# Side-chain requirements of a minibinder against ribosomal protein uS9

The site considered here, on the bacterial small ribosomal subunit protein uS9, posed a problem of mixed chemistry. Aromatic and aliphatic side chains lay among lysines, glutamates and loops with exposed amide groups, so a partner had to cover nonpolar surface while accommodating polar neighbours that would otherwise be satisfied by water.

Target sequence: MDQNWATGKRKTAVAQVQFFPKGKGNISINKKTVKEYFPVFDLFQIVLSPLKLLNQEKVFDFRIKVHGGGMKSQAEAARLGIARALVVFNPEWRKELKSAGFLRRDARKKERKKPGLKRARRAPQWAKR

Starting sequence of the 88-residue, three-helix binder: QSEFLLYMKSEIKKAKSKEELKYPNEALNNAHEHTMRVLARREAELAEMLSSGKYSREEVEDIRREIERLKRKIRKVEELMEMVRRKQ

Folding the sequences together gives this model.
């Protein structure tokens, strides 16, 4: 299987991700490079983060089409789509990508519900008796 | 059933030159390095959990199972890395 497809969504943004396992680290978004489409440093880092996490930044190619929403939502949709394609290709990466928050559609809701004591960083562990 | 490992094994077997081995070699080395770092982190977490004594047996057992899974993955990756070395 030479390629995988995945979809990522964030708010109204949709990213359709085509994954090519045998590549050189080329990522295109709407026929542009990641830096050309997301020139703001924070945004293109969002797109690259799943690959940096897995240390696979230079090995795979992606062709991505994004539409809808704003630029940050599109970057997050692309990140989710990339992460999903990677999980299809290697299910053992699911735990790592999920732990980093790259498989969640709405990570903001979970982050905002931690009201800020030391225990909040570890509350999910002790709160699950 | 890691499609990644199956894909890399197929690429190693198909390779007809040292140049064609660069792709599986890079992907496998990168995965090995990443998985070794994850294993080290999990082993450090287990040691802290045991020394604190504040975690349930289920929580400790869950992380022990994850450590064993990571070790098995590392061995599988290392097997393919050896295949690359032998073919060079």
């Amino acid at each position: 299987m030479d390629q995988n497809w995945a979809t990522g969504k964030r708010k109204t943004a949709v990213a359709q991700v085509q994954f090519f396992p045998k590549g050189k680290g080329n990522i295109s978004i709407n026929k542009k490079t990641v830096k050309e489409y997301f020139p703001v440093f924070d945004l293109f880092q969002i797109v690259l983060s799943p690959l940096k996490l897995l240390n696979q930044e230079k090995v795979f190619d992606f062709r991505i089409k994004v539409h809808g929403g704003g630029m940050k939502s599109q970057a997050e949709a692309a990140r989710l789509g990339i992460a999903r394609a990677l999980v299809v290709f290697n299910p053992e990466w699911r735990k790592e990508l999920k732990s980093a928050g790259f498989l969640r559609r709405d990570a903001r809701k979970k982050e905002r519900k931690k009201p800020g004591l030391k225990r909040a960083r570890r509350a999910p562990q002790w709160a699950k008796r | 059933q890691s499609e990644f490992l199956l894909y890399m094994k197929s690429e190693i077997k198909k390779a007809k030159s040292k140049e064609e081995l660069k792709y599986p070699n890079e992907a496998l080395n990168n995965a090995h390095e990443h998985t070794m770092r994850v294993l080290a982190r999990r082993e450090a977490e287990l040691a802290e959990m045991l020394s604190s004594g504040k975690y349930s047996r289920e929580e400790v057992e869950d992380i022990r199972r994850e450590i064993e899974r990571l070790k098995r993955k590392i061995r599988k990756v290392e097997e393919l890395m050896e295949m690359v070395r032998r073919k060079q």

All structures and outcomes were computed predictions, and real binding may differ. Each trial made one swap in the current lead, the best design up to that point.

## The second helix

The first trial put tryptophan in place of the binder's Asn30, which lay against target Asn55 and exchanged hydrogen bonds with it involving the backbone of each. Following the swap, predicted binding was greatly reduced. No reliable pose emerged, but the bulky indole probably could not reproduce the close fit of a small amide.

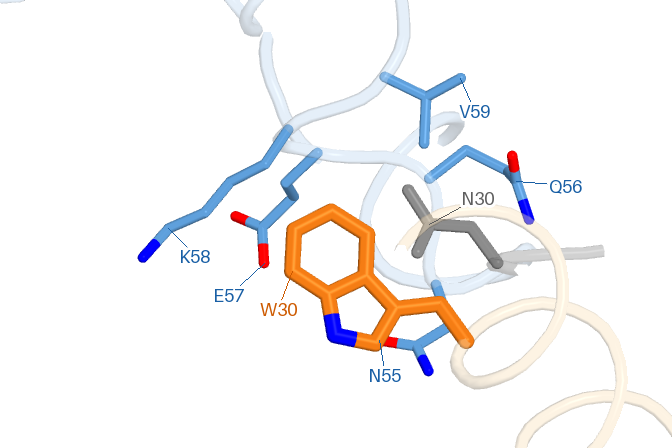
Tryptophan (orange) in place of the binder's Asn30 (gray), with target residues Asn55 to Val59 in blue. These views use one predicted model apiece and draw its polar contacts as dashes; a bond that most other predictions lack is treated as absent in the text.

Histidine was next tried in place of Asn30, at the same contact with target Asn55. In this binder, the swap sharply reduced modelled binding and left the complex poorly defined. Since histidine can both donate and accept hydrogen bonds, polarity alone seemed insufficient, and the size and geometry of asparagine probably mattered.

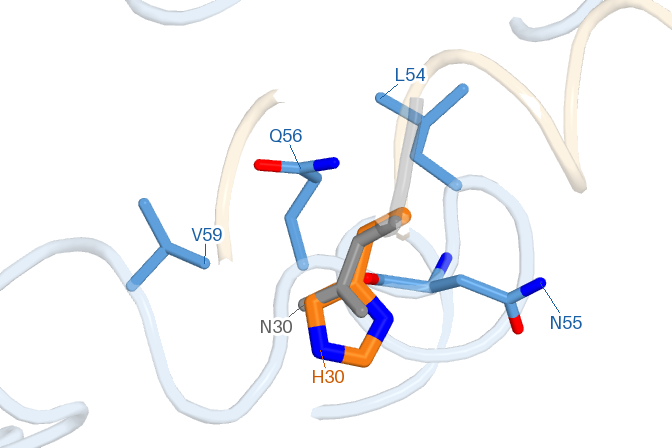
Histidine in place of binder Asn30, beside target Leu54, Asn55, Gln56 and Val59.

One turn along, isoleucine was put in place of the binder's His34, which hydrogen-bonded to the backbone of target Leu53 and rested on Leu54. Predicted affinity fell steeply relative to the current lead. The binder could not be placed with confidence, and a branched aliphatic group may have been a poor substitute for a flat ring.

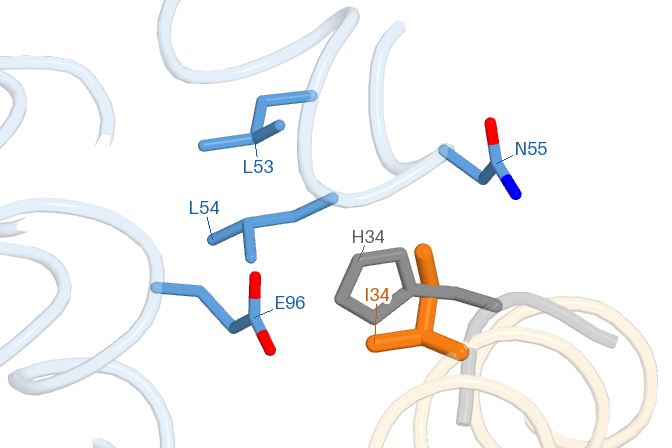
Isoleucine in place of binder His34, near target Leu53, Leu54, Asn55 and Glu96.

Lysine was then tried in place of the binder's Tyr23, which hydrogen-bonded to the backbone of target Pro21 and lay against Pro21, Lys22 and Val59. With this swap, the binder was expected to bind far worse. No dependable contacts could be read, although a positive charge beside target Lys22 was a plausible liability.

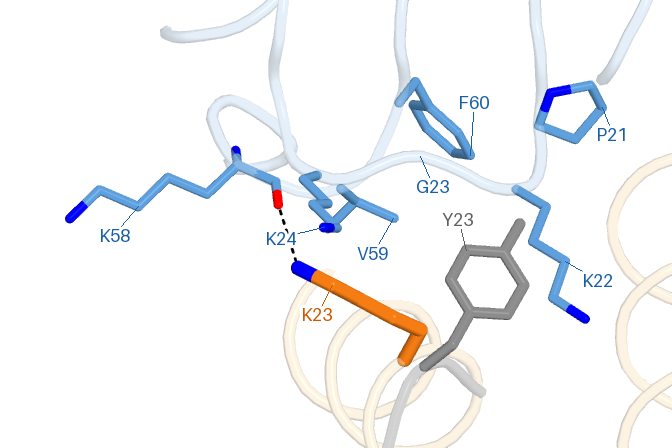
Lysine in place of binder Tyr23, among target Pro21, Lys22, Lys24, Lys58 and Val59.

Aspartate in place of the binder's Glu48 shortened a side chain that had no persistent target contact. According to the prediction, the binder was about as good at holding the target as before. Aspartate also found no steady partner, consistent with a position outside the interface.

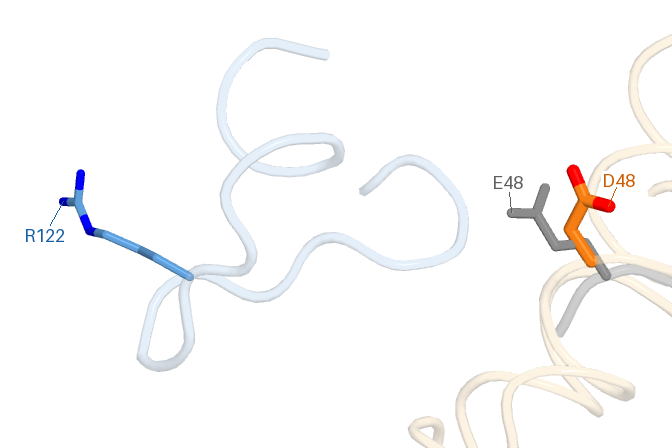
Aspartate in place of binder Glu48, shown with target Arg122.

## The amino terminus and the first and third helices

Arginine was put in place of the binder's Phe4, which sat among target Phe60, Phe89, Asn90 and Trp93 and shared a main-chain hydrogen bond with Phe89. Following the swap, computed binding was much reduced, and the pose became uncertain. The likely cause was the cost of stripping water from a charged group in a largely aromatic patch.

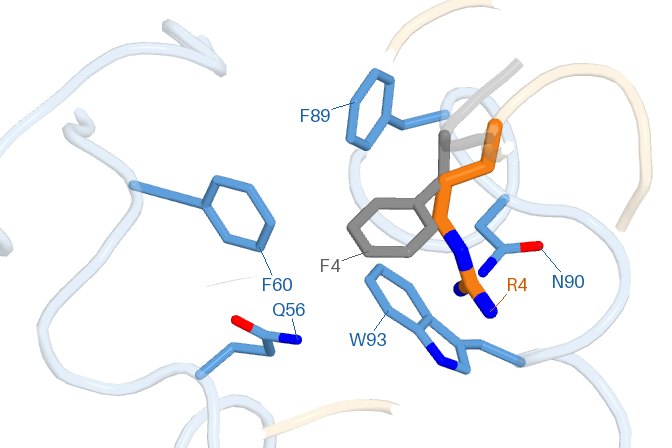
Arginine in place of binder Phe4, overlaid on the earlier design's pose, with target Phe60, Phe89, Asn90 and Trp93.

Phenylalanine in place of the binder's Tyr7 removed the hydroxyl from a ring touching target Met1, Pro21, Lys22 and Phe89. In this binder, the swap did not appreciably alter predicted binding. All but the Met1 contact persisted, suggesting that the ring did most of the work.

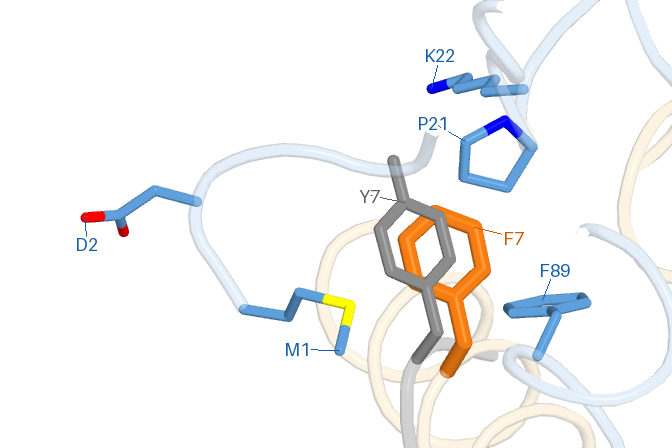
Phenylalanine in place of binder Tyr7, with target Met1, Pro21, Lys22 and Phe89.

On the third helix, glutamine was tried in place of the binder's Glu59, which had no lasting contact with the target. Modelled affinity was roughly maintained. The amide likewise stayed unengaged, so charge here appeared unimportant, and the starting design was still the current lead.

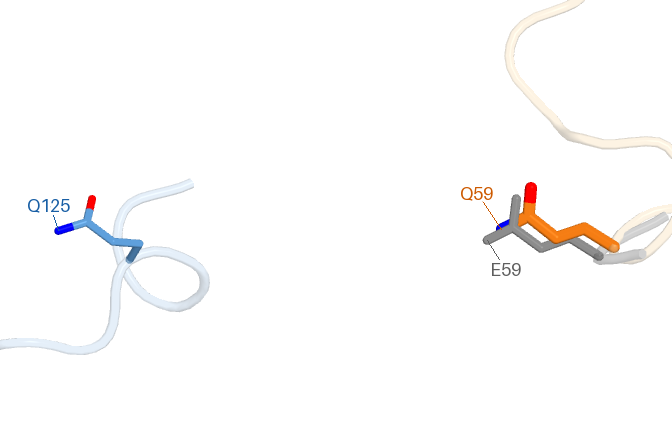
Glutamine in place of binder Glu59, shown with target Gln125.

Asparagine was put in place of the binder's Ser2, a loop residue hydrogen-bonded to target Asn90. With this swap, the binder was expected to bind far better, and the variant became the current lead. Asn2 bonded to the same partner, so the contacts alone did not explain the gain. The longer amide may have reached Asn90 with better geometry.

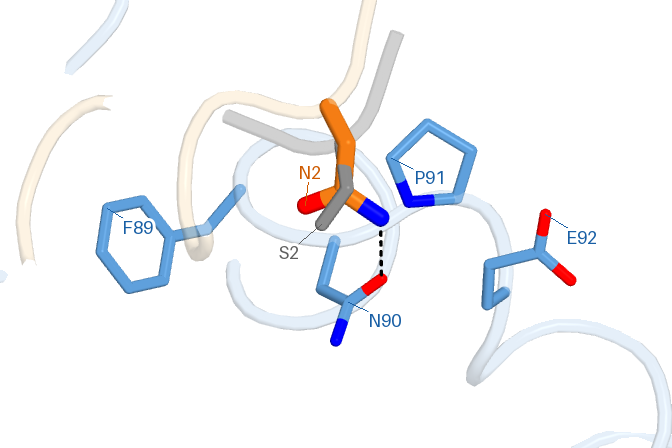
Asparagine in place of binder Ser2, beside target Phe89, Asn90, Pro91 and Glu92.

Tyrosine was then put in place of the binder's Lys73, which leaned on target Glu92 and hydrogen-bonded to its backbone. According to the prediction, the binder became much better at holding the target, and Tyr73 was carried forward with Asn2.

The tyrosine still lay against Glu92 but now hydrogen-bonded to target Asn90. Elsewhere, binder Val38 came against target Glu96, while binder Arg69 lost both its salt bridge to Glu96 and its proximity to the like-charged target Lys95. A rigid ring offering both packing surface and a hydroxyl probably suited this spot, although the neighbouring adjustments may have contributed.

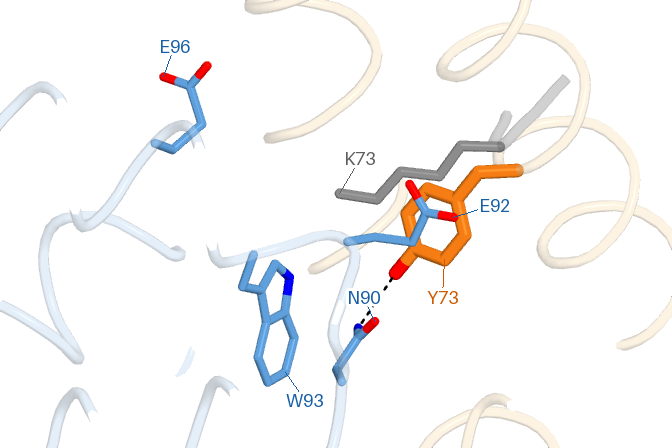
Tyrosine in place of binder Lys73, with target Asn90, Glu92, Trp93 and Glu96.

Lysine in place of the binder's Glu3 reversed the charge of a residue that touched target Phe89 and bonded to it backbone to backbone. Following the swap, predicted binding was essentially unaltered. Both interactions survived, presumably because neither depended on the charged tip of the side chain.

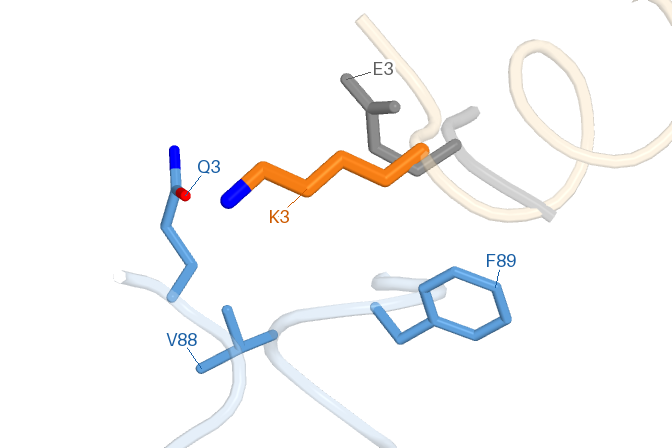
Lysine in place of binder Glu3, near target Gln3, Val88 and Phe89.

Glutamine was tried in place of the binder's Glu66, which rested on target Lys95 close to the similarly charged Glu96. In this binder, the swap left computed binding about the same. Gln66 only grazed Lys95, so any relief from repulsion may have been offset by weaker contact with the lysine.

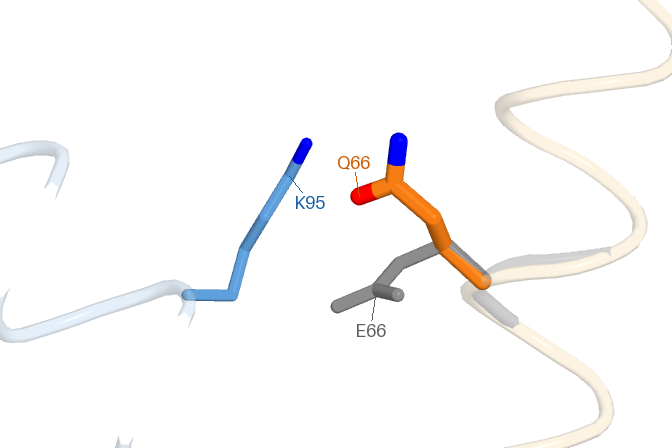
Glutamine in place of binder Glu66, beside target Lys95, with the earlier binder overlaid on the new pose.

## Around the target's Leu54, Val59 and Lys22

Phenylalanine was put in place of the binder's His34, which still bonded to the backbone of target Leu53 and touched Leu54. Predicted affinity stayed near that of the current lead. The new ring gave up the hydrogen bond but met target Leu53, Leu54, Trp93 and Glu96. Broader packing apparently compensated, which supported a preference for flat rings, although isoleucine had been tested in an earlier background.

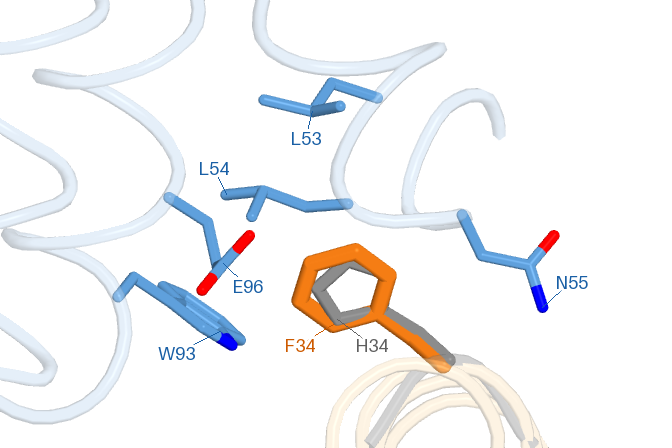
Phenylalanine in place of binder His34, among target Leu53, Leu54, Trp93 and Glu96.

Tyrosine was next tried in place of the binder's Glu26, which lay against target Val59. With this swap, the binder was expected to bind about equally well. The ring reached target Lys58 as well as Val59, but binder Tyr23 lost its packing against target Pro21, and these changes may have cancelled.

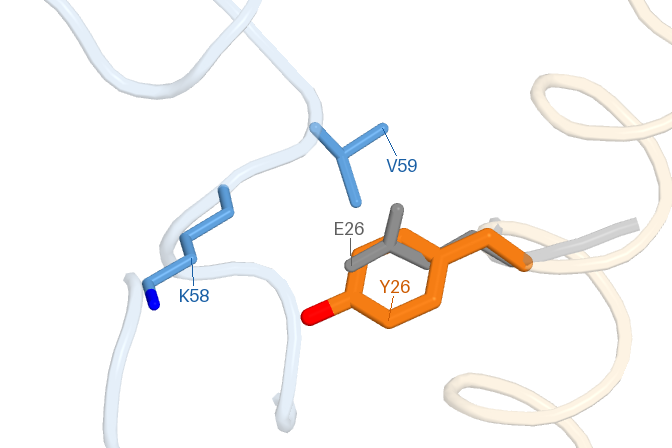
Tyrosine in place of binder Glu26, beside target Lys58 and Val59.

Glutamine in place of the binder's Glu11 neutralised a residue that lay along target Lys22 and formed a salt bridge with it. According to the prediction, the binder was not noticeably better or worse at holding the target. Gln11 hydrogen-bonded to the same lysine, which seemed an adequate replacement for the ion pair.

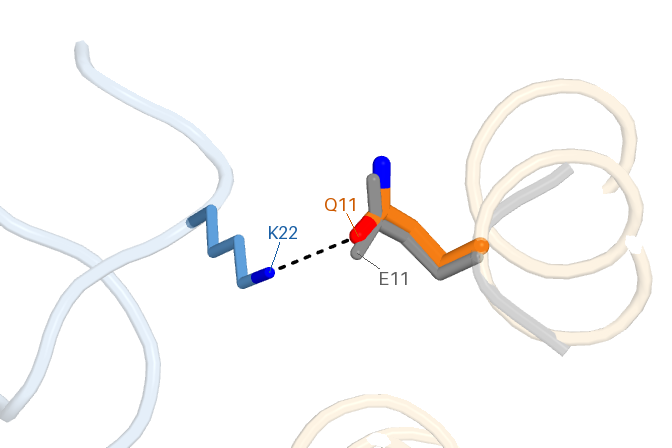
Glutamine in place of binder Glu11, beside target Lys22.

Phenylalanine in place of the binder's Tyr7 was tried again, now alongside Asn2 and Tyr73, with the tyrosine touching target Pro21, Lys22 and Phe89. Following the swap, modelled binding was largely unchanged. Phenylalanine kept those partners, and the hydroxyl again appeared dispensable.

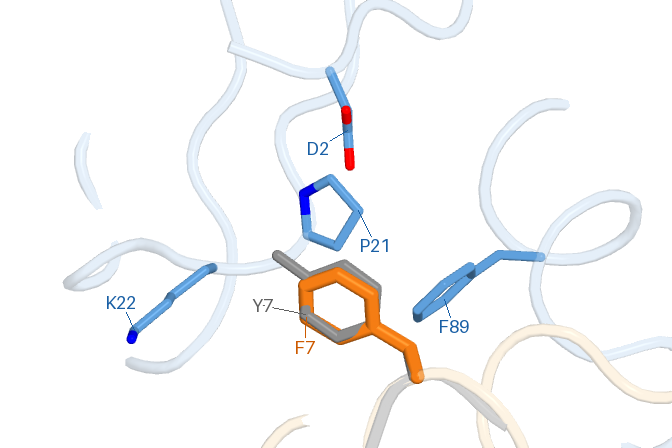
Phenylalanine in place of binder Tyr7, with target Asp2, Pro21, Lys22 and Phe89.

Glutamine was put in place of the binder's Tyr23, which spanned target Pro21, Lys22 and Val59 and bonded to the Pro21 backbone. In this binder, the swap made little difference to predicted binding.

Gln23 touched Val59 and hydrogen-bonded to the backbones of both Pro21 and Val59. Binder Tyr7 gained a bond to the target's Lys22 backbone and binder Met8 met target Phe60, while binder Glu11 no longer packed against Lys22. Taken with the earlier lysine swap, this suggested that neutral hydrogen bonding mattered more here than a ring.

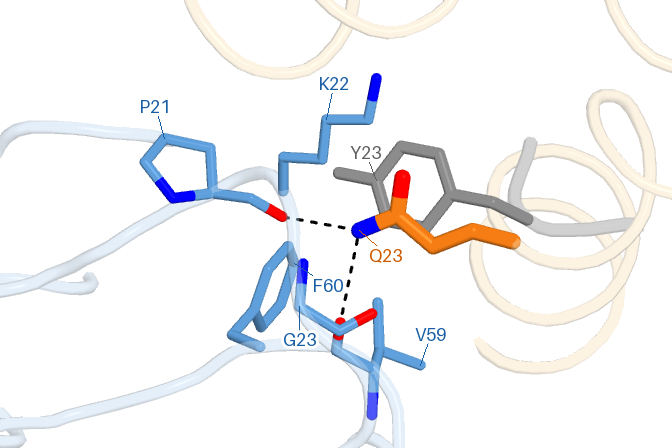
Glutamine in place of binder Tyr23, among target Pro21, Lys22, Val59 and Phe60.

Valine was tried in place of the binder's Glu26, at its contact with target Val59. Computed affinity was approximately maintained relative to the current lead. The shorter side chain only brushed Val59. Since neither tyrosine nor valine shifted the outcome, this position probably contributed little.

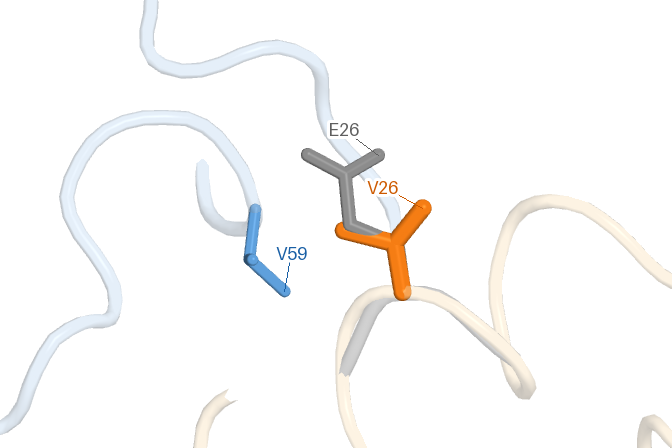
Valine in place of binder Glu26, beside target Val59, with the earlier binder overlaid on the new pose.

## The binder loop beside the target's Asn90

Histidine was put in place of the binder's Asn2, which hydrogen-bonded to target Asn90. With this swap, the binder was expected to bind worse. His2 lost that bond and made only glancing contact with target Asn4 and Phe89, while binder Glu3 lost its main-chain bond to Phe89. Unlike serine or asparagine, the ring apparently could not engage Asn90 and may have displaced the adjoining backbone.

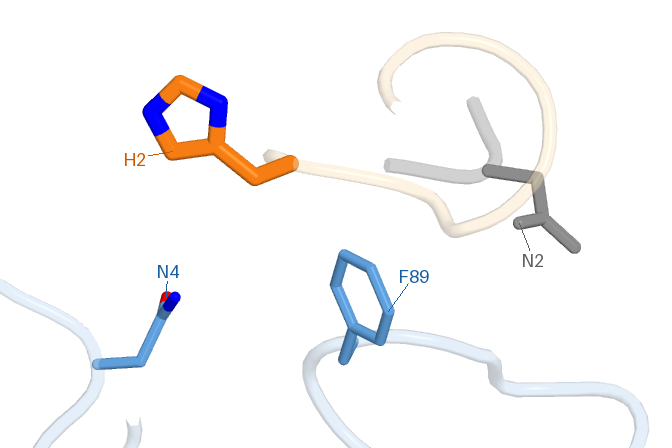
Histidine in place of binder Asn2, near target Asn4 and Phe89, with the earlier binder overlaid on the new pose.

## The interface as a whole

The best design of the series carried asparagine in place of Ser2 and tyrosine in place of Lys73, with no other swap retained. It was predicted to bind far better than the starting design, through a confidently modelled interface.

Its sequence: QNEFLLYMKSEIKKAKSKEELKYPNEALNNAHEHTMRVLARREAELAEMLSSGKYSREEVEDIRREIERLKRYIRKVEELMEMVRRKQ

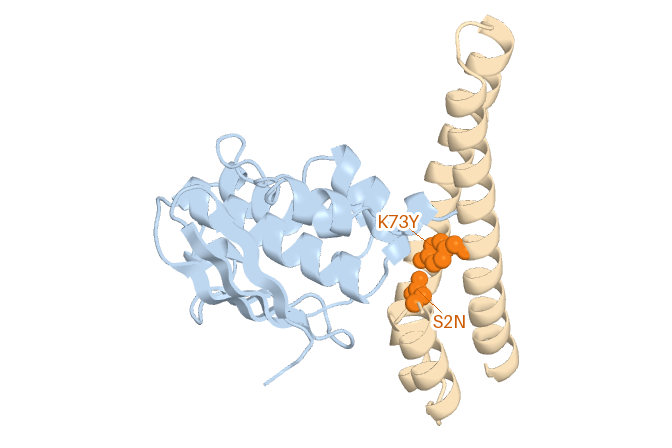
The whole complex, with the target pale blue, the binder pale orange and side chains that differ from the start as orange spheres.

The predictions favoured a binder that met target Asn90 with both an amide at position 2 and a tyrosine at position 73, seated Phe4 against target Phe89 and Trp93, and paired Asn30 with target Asn55. They also favoured a flat ring, histidine or phenylalanine, at binder position 34 beside target Leu53 and Leu54, and a neutral hydrogen-bond donor, tyrosine or glutamine, at position 23 facing the target's Pro21 backbone. Either ring tried served at binder position 7, and the glutamates at positions 3, 11, 26, 48, 59 and 66 tolerated the swaps tested.

The predictions disfavoured positive charge at binder positions 4 and 23, rings at 30, isoleucine at 34 and histidine at 2. Overall, modelled binding appeared to depend more on aromatic packing and well-placed neutral hydrogen bonds than on charges at the edge of the site.